The site on this target, an antibiotic biosynthesis monooxygenase from Microbacteriaceae, poses a mixed chemical problem. It consists mostly of strands, where aliphatic and aromatic side chains lie beside charged ones, so a binder must cover nonpolar surface while leaving polar groups with partners.

Target sequence: MFLTIARYTISAGNERTVLELVSELEAASREEEGCISFDAYLKTGDAQQLVLLERYESAAAFETHRASPHFERLVLGRIVPLLAARTVESFTLPEV

Starting minibinder, 83 residues: DNVSTEVKKFIVSEENAERILEAIRHVIRRFFRRLGEPGVEKEASKRMDEVRDSIEAVSGGGPVEVVVIFLGKELIPLARPAR

Predicted starting complex, target first:
Amino acid sequence: MFLTIARYTISAGNERTVLELVSELEAASREEEGCISFDAYLKTGDAQQLVLLERYESAAAFETHRASPHFERLVLGRIVPLLAARTVESFTLPEV
Amino acid sequence: DNVSTEVKKFIVSEENAERILEAIRHVIRRFFRRLGEPGVEKEASKRMDEVRDSIEAVSGGGPVEVVVIFLGKELIPLARPAR
């Protein structure tokens, strides 16, 4: 199982727009064959930080996600320009 | 386990709040002990205050999903309304 943790720091004033775009990203990503789950959360104590927990069947499935039209359109084209910071970390885990 | 990444999920509701919050406190306390943090109880209480505040903020009267991510030396508690 391949876990990806994406952390978005939203630029001030863009919170609602980013939340709406992330909701669209969730819906599109969940339709990918190799996506096990895709869920966004607000970090406790900081309302401008989103954490995306993404689970894929494999590293290859995550690469397919990164190459998808919805990733290019939503993440790269719309969300990233509205963020003050973005980090992405991925891990290969035995299933629990 | 070392340099490991762990995600723990909890569902908090009116019926189970005391029990689940205690479980969350336990895993947070254990994390700080493993790090060798002086003042484990103070740090755990601070993070539990943040968890409780976030639960109240997102609850709307319904159940809340709390996720605690352990990333090496970092602890990241998250909350959202449960489905």

All structures and binding changes here are computational predictions, not observations. Each step changes the best binder so far, called the incumbent. Residues belong to the binder unless identified as the target's.

## Step 1: Thr5 and His26

Thr5→Leu alters a first-strand residue resting against target Phe91, and His26→Arg a helix residue with no steady contact. For this variant, predicted affinity improves, and both changes carry forward. Leu5 still meets target Phe91, while Ser54 gains a backbone hydrogen bond to target Thr44. Leucine plausibly suits the aromatic ring better, but the two changes are not separated.

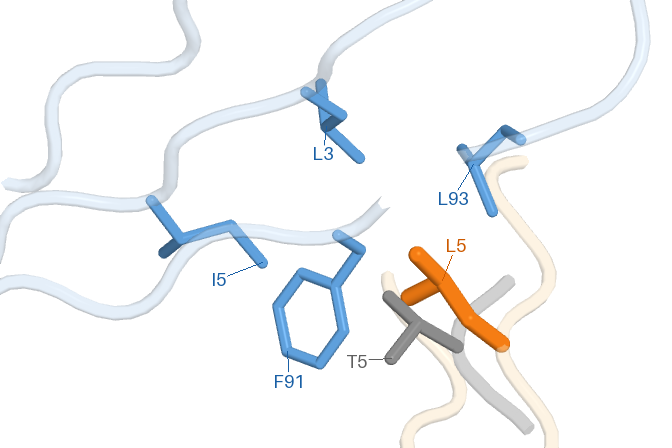
Thr5→Leu, old side chain gray and new orange, with target Leu3, Ile5, Phe91 and Leu93 in blue. The close-ups each come from a single predicted structure, whose polar contacts are dashed; the text follows the consensus of the predictions, so the two can differ.

## Step 2: Arg52 and Ser54

Arg52→Glu and Ser54→Ala lie in the second helix. Arg52 has no regular partner, whereas Ser54 touches and hydrogen-bonds to target Thr44. Modelled engagement of the target persists about unchanged, and the incumbent stays. Ala54 only grazes that threonine, but Ala57 now leans on it, perhaps compensating for the lost bonds.

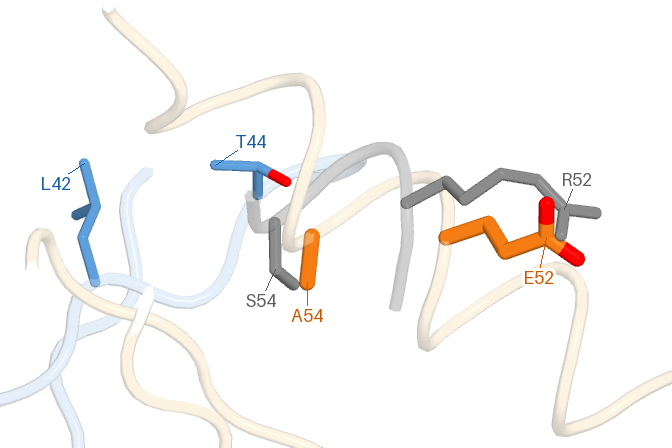
Ser54→Ala and Arg52→Glu, with target Leu42 and Thr44.

## Step 3: Asp1 and Val7

Asp1→Ser changes a terminus with no steady contact, and Val7→Ile a strand residue that brushes target Leu53 and Arg55. In predicted binding, the pair is an improvement, and both join the incumbent. Ile7 lightly touches target Leu3 and Arg55. Such faint contacts do not explain the gain or assign it to either change.

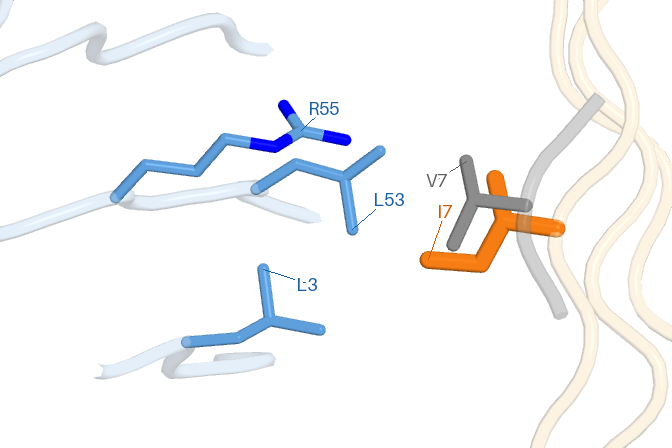
Val7→Ile, with target Leu3, Leu53 and Arg55.

## Step 4: Ile7 and Leu78

Ile7→Leu alters that light contact, while Leu78→Lys replaces a third-strand side chain nestled against target Tyr41, Lys43 and Val51. The pair appears to impair computed binding severely and is dropped. No reliable bound arrangement emerges. Lysine may be costly beside nonpolar surface and another lysine, though position 7 could contribute.

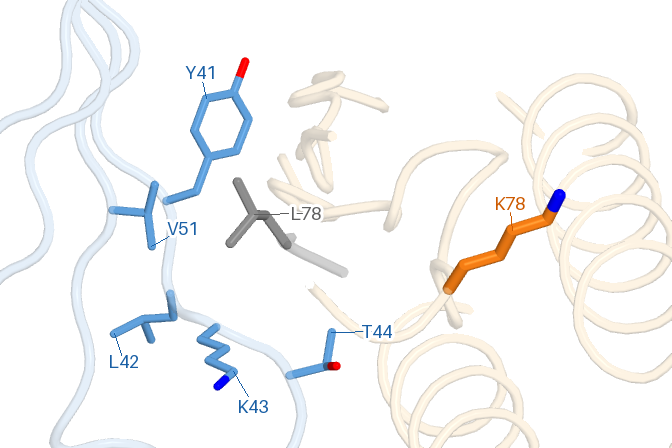
Leu78→Lys laid onto the earlier pose, with target Tyr41, Lys43 and Val51.

## Step 5: Val51 and Ser54

Val51→Phe accompanies Ser54→Asn. Binder Val51 skims target Thr44, while Ser54 rests on it and bonds to the backbone of target Gly45. Once changed, the binder is expected to grip about as tightly as the incumbent, which stays. Phe51 finds no lasting partner, and Asn54 keeps only the packing, suggesting that the serine's hydrogen bond is dispensable.

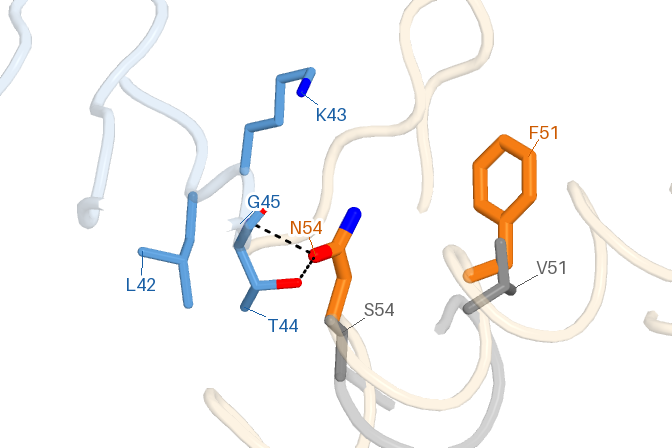
Ser54→Asn and Val51→Phe, with target Leu42 through Gly45.

## Step 6: Ser54 and Glu74

Ser54→Ala removes the same hydroxyl, and Glu74→Gln neutralizes the salt-bridge partner of target Arg7. Predicted affinity declines, so neither is kept. Ala54 still touches target Thr44, and Gln74 holds the arginine by a hydrogen bond only. Since Ala54 is tolerated in step 2, the lost charge is the likelier cause, though it is not tested alone.

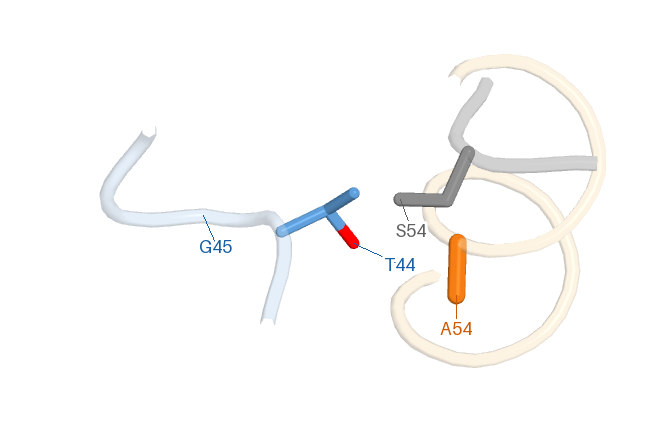
Ser54→Ala, with target Thr44 and Gly45.

## Step 7: Val67

Val67→His replaces a second-strand residue lying against target Tyr41. Modelled engagement wanes, and valine stays. Histidine touches target Tyr41 and Leu53 and hydrogen-bonds to the tyrosine, but Glu65 loses its own bond there. The larger, polar ring may displace a better interaction than it supplies.

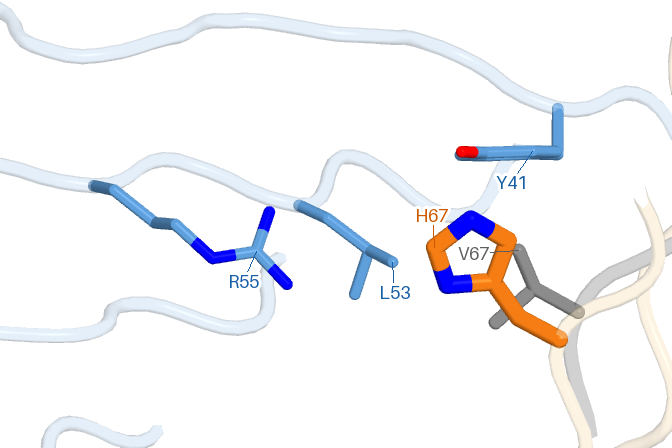
Val67→His, with target Tyr41, Leu53 and Arg55.

## Step 8: Val51 and Leu78

Val51→Gly removes a glancing contact with target Thr44, and Leu78→Asn replaces the leucine against target Tyr41, Lys43 and Val51. In predicted binding, this is a long step backward and is discarded. The binder sits differently, with neither new residue in steady contact. Lost nonpolar packing is a plausible cause, and glycine may also loosen the helix.

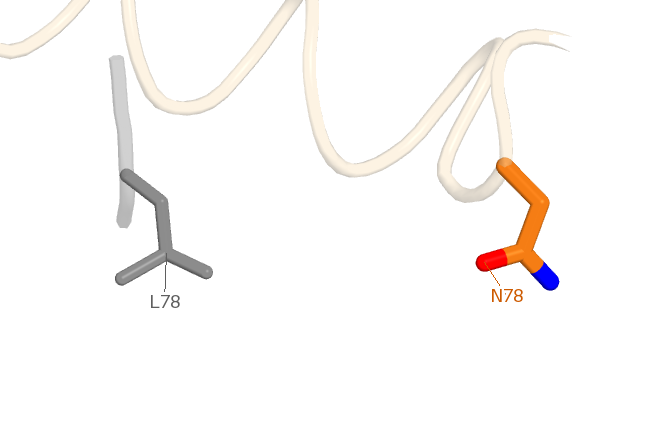
Leu78→Asn, with the old binder laid onto the new pose and no target residue near enough to draw.

## Step 9: Leu71 and Arg80

Leu71→Arg comes with Arg80→Glu. Leu71 touches target Phe91, while Arg80 salt-bridges target Asp39 and lies against target Tyr41, near target Arg30. The pair appears to weaken computed binding greatly and is rejected. Arg71 pairs with target Glu89 but approaches the like charge of target Arg7, and Glu80 retains only the tyrosine contact. Either charge change could be responsible.

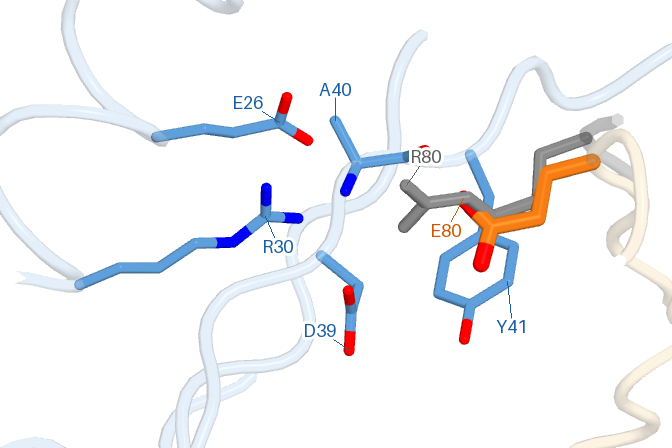
Arg80→Glu, with target Glu26, Arg30, Asp39 and Tyr41.

## Step 10: Glu65

Glu65→Gln neutralizes a residue that touches and hydrogen-bonds to target Tyr41. With this change, the binder is expected to grip more loosely, so glutamate stays. Gln65 keeps a hydrogen bond but loses the packing. An amide is probably also a weaker acceptor here than a carboxylate.

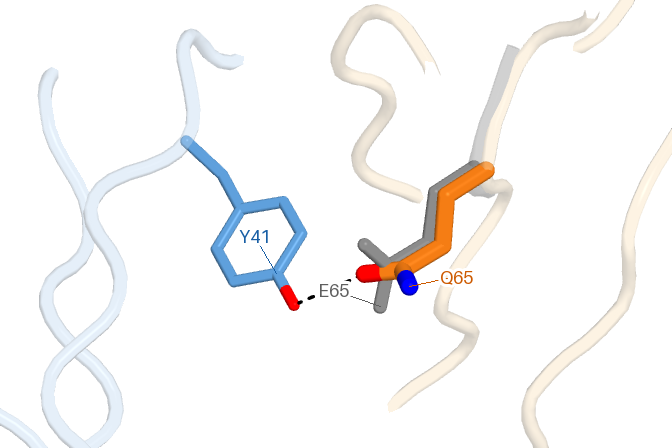
Glu65→Gln, with target Tyr41.

## Step 11: Lys9 and Pro77

Lys9→Trp alters a residue with no steady contact, and Pro77→Asn one that meets target Thr44 through packing and backbone hydrogen bonds. Predicted affinity falls steeply, and neither is kept. Neither new residue holds the target, although Leu78 now reaches target Leu53. Proline may shape the backbone for pairing, but an effect of tryptophan cannot be excluded.

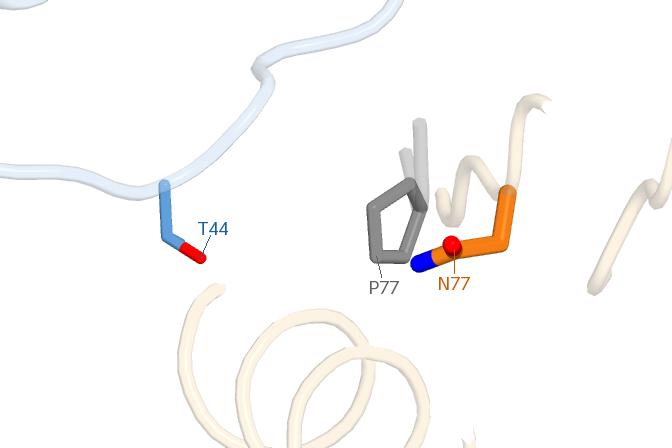
Pro77→Asn, with target Thr44.

## Step 12: Leu78

Leu78→Phe enlarges the side chain among target Tyr41, Lys43 and Val51. Modelled engagement wanes sharply, and leucine stays. The binder can no longer be placed with confidence. This single change suggests that hydrophobicity is not enough: the space probably fits a branched chain better than a broad, rigid ring.

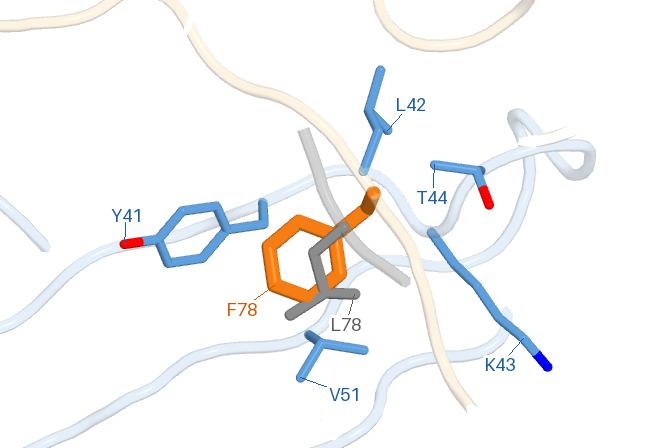
Leu78→Phe laid onto the earlier pose, with target Tyr41, Lys43 and Val51.

## Step 13: Ser54 and Arg80

Ser54→Gln changes the contact with target Thr44 and Gly45, and Arg80→Val that with target Asp39 and Tyr41. In predicted binding, the pair is a major setback and is dropped. No dependable complex is available to inspect. Valine cannot form the salt bridge, and glutamine might crowd the target loop.

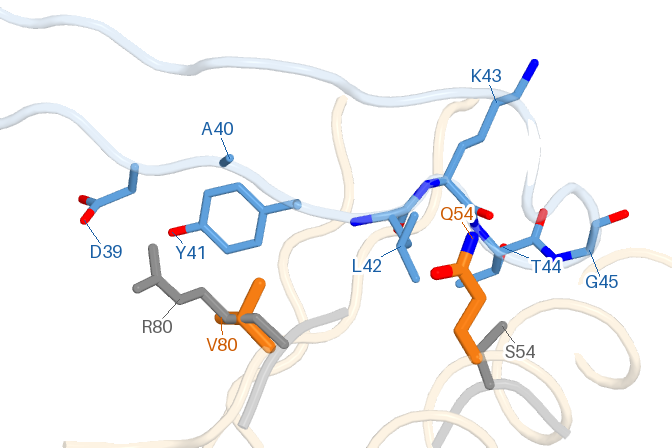
Arg80→Val and Ser54→Gln laid onto the earlier pose, with target Asp39 through Gly45.

## Step 14: Leu78 and Ala79

Leu78→Lys again replaces the leucine beside target Tyr41, Lys43 and Val51, now with Ala79→Asn, where the backbone pairs with target Leu42. Together they appear to damage computed binding badly, and the incumbent stands. The binder's placement is uncertain. The resemblance to step 4 casts suspicion on lysine without isolating it.

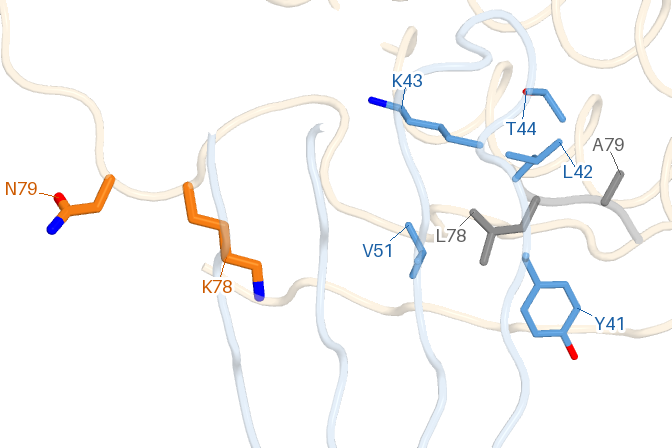
Leu78→Lys and Ala79→Asn laid onto the earlier pose, with target Tyr41, Leu42, Lys43 and Val51.

## Step 15: Leu5

Leu5→Val shortens the side chain against target Phe91. The resulting binder is expected to grip about as tightly as the incumbent, which stays. Val5 keeps that contact, and both it and Ile7 settle against target Leu3. Either aliphatic residue seems adequate here.

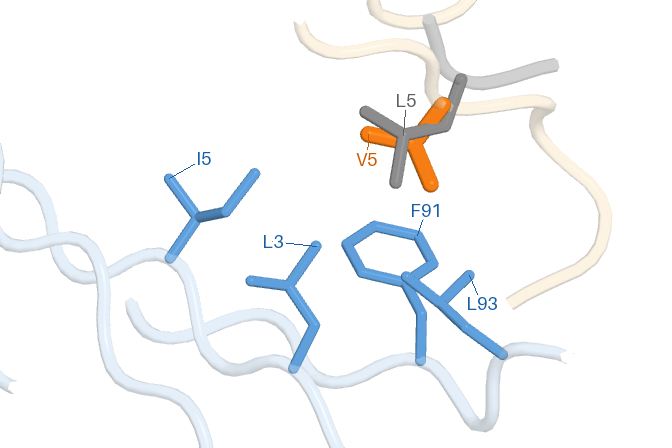
Leu5→Val, with target Leu3, Ile5, Phe91 and Leu93.

## Step 16: Pro77 and Arg80

Pro77→Ala alters the partner of target Thr44, and Arg80→Val the partner of target Asp39 and Tyr41. Predicted affinity drops greatly, and both are discarded. Ala77 preserves proline's contacts, and Val80 still touches the tyrosine, but the salt bridge and Glu65's hydrogen bond disappear. This points toward position 80, without proving it.

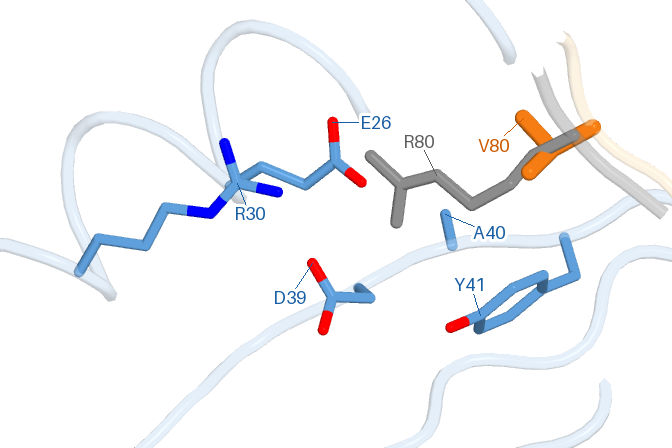
Arg80→Val, with target Glu26, Arg30, Asp39 and Tyr41.

## Step 17: Ile7

Ile7→Thr puts a hydroxyl where isoleucine brushes target Leu3 and Arg55. Modelled engagement weakens, and isoleucine stays. Thr7 hydrogen-bonds to target Arg55, Leu5 adds target Leu3 and Leu93, and Val58 reaches target Leu42. These additions do not explain the decline, though stripping water from the hydroxyl may cost more than its bond returns.

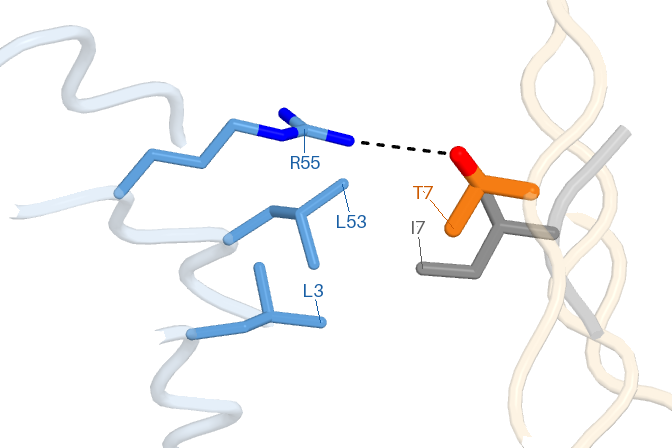
Ile7→Thr, with target Leu3, Leu53 and Arg55.

## Step 18: Ile69

Ile69→Phe replaces a second-strand residue seated against target Ile5 and Leu53. In predicted binding, it is a large loss and is rejected. Phe69 keeps only the contact with target Ile5. The ring probably fits this aliphatic patch less well than isoleucine.

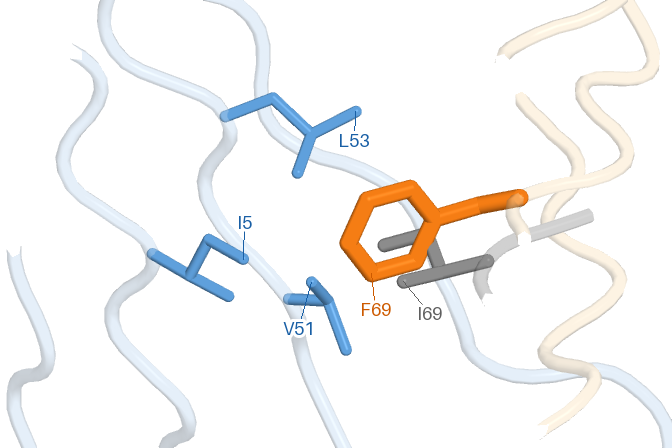
Ile69→Phe, with target Ile5, Val51 and Leu53.

## Step 19: Val58

Val58→Leu lengthens a second-helix residue with no steady target contact. Once it is made, the binder is expected to grip far more tightly, and it becomes the incumbent. Leu58 just reaches target Leu42, and binder Val51 now rests on target Thr44. These modest contacts hardly explain so large a gain, though the helix may be better seated.

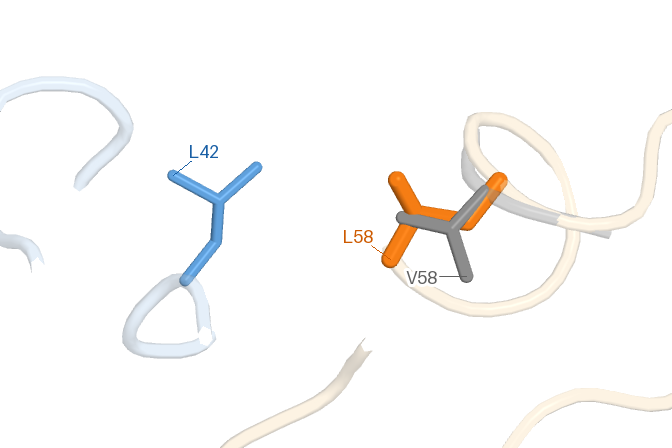
Val58→Leu, with target Leu42.

## What the target wants

The best design carries Asp1→Ser, Thr5→Leu, Val7→Ile, His26→Arg and Val58→Leu. It is predicted to bind far better than the start, through a confidently modelled interface.

Final sequence: SNVSLEIKKFIVSEENAERILEAIRRVIRRFFRRLGEPGVEKEASKRMDEVRDSIEALSGGGPVEVVVIFLGKELIPLARPAR

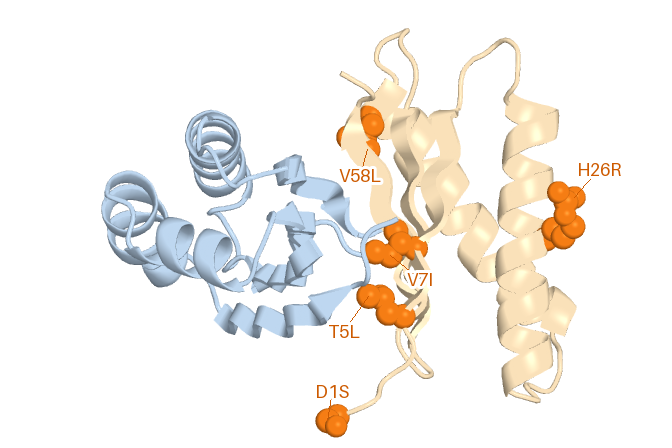
The final complex, target pale blue and binder pale orange, with side chains that differ from the start as orange spheres.

The predictions favor a third strand whose backbone pairs with target Thr44 and Leu42 through Pro77 and Ala79. Around it they favor branched aliphatic side chains: Leu78 against target Tyr41, Lys43 and Val51, Ile69 against target Ile5 and Leu53, and Val67 against target Tyr41. Leucine or valine serves at position 5, isoleucine is preferred to threonine at 7, and leucine is strongly preferred to valine at 58.

Among polar contacts, they favor Glu65 for target Tyr41 and, judging from paired changes, Glu74 for target Arg7 and Arg80 for target Asp39. In the final model, Arg80 also bridges to target Glu26. Position 54 seems more permissive.

The predictions argue against phenylalanine at 69 or 78, histidine at 67, and probably polar residues at 78 or loss of the salt bridges. An added hydrogen bond, as at 7 or 67, does not by itself justify replacing a nonpolar side chain.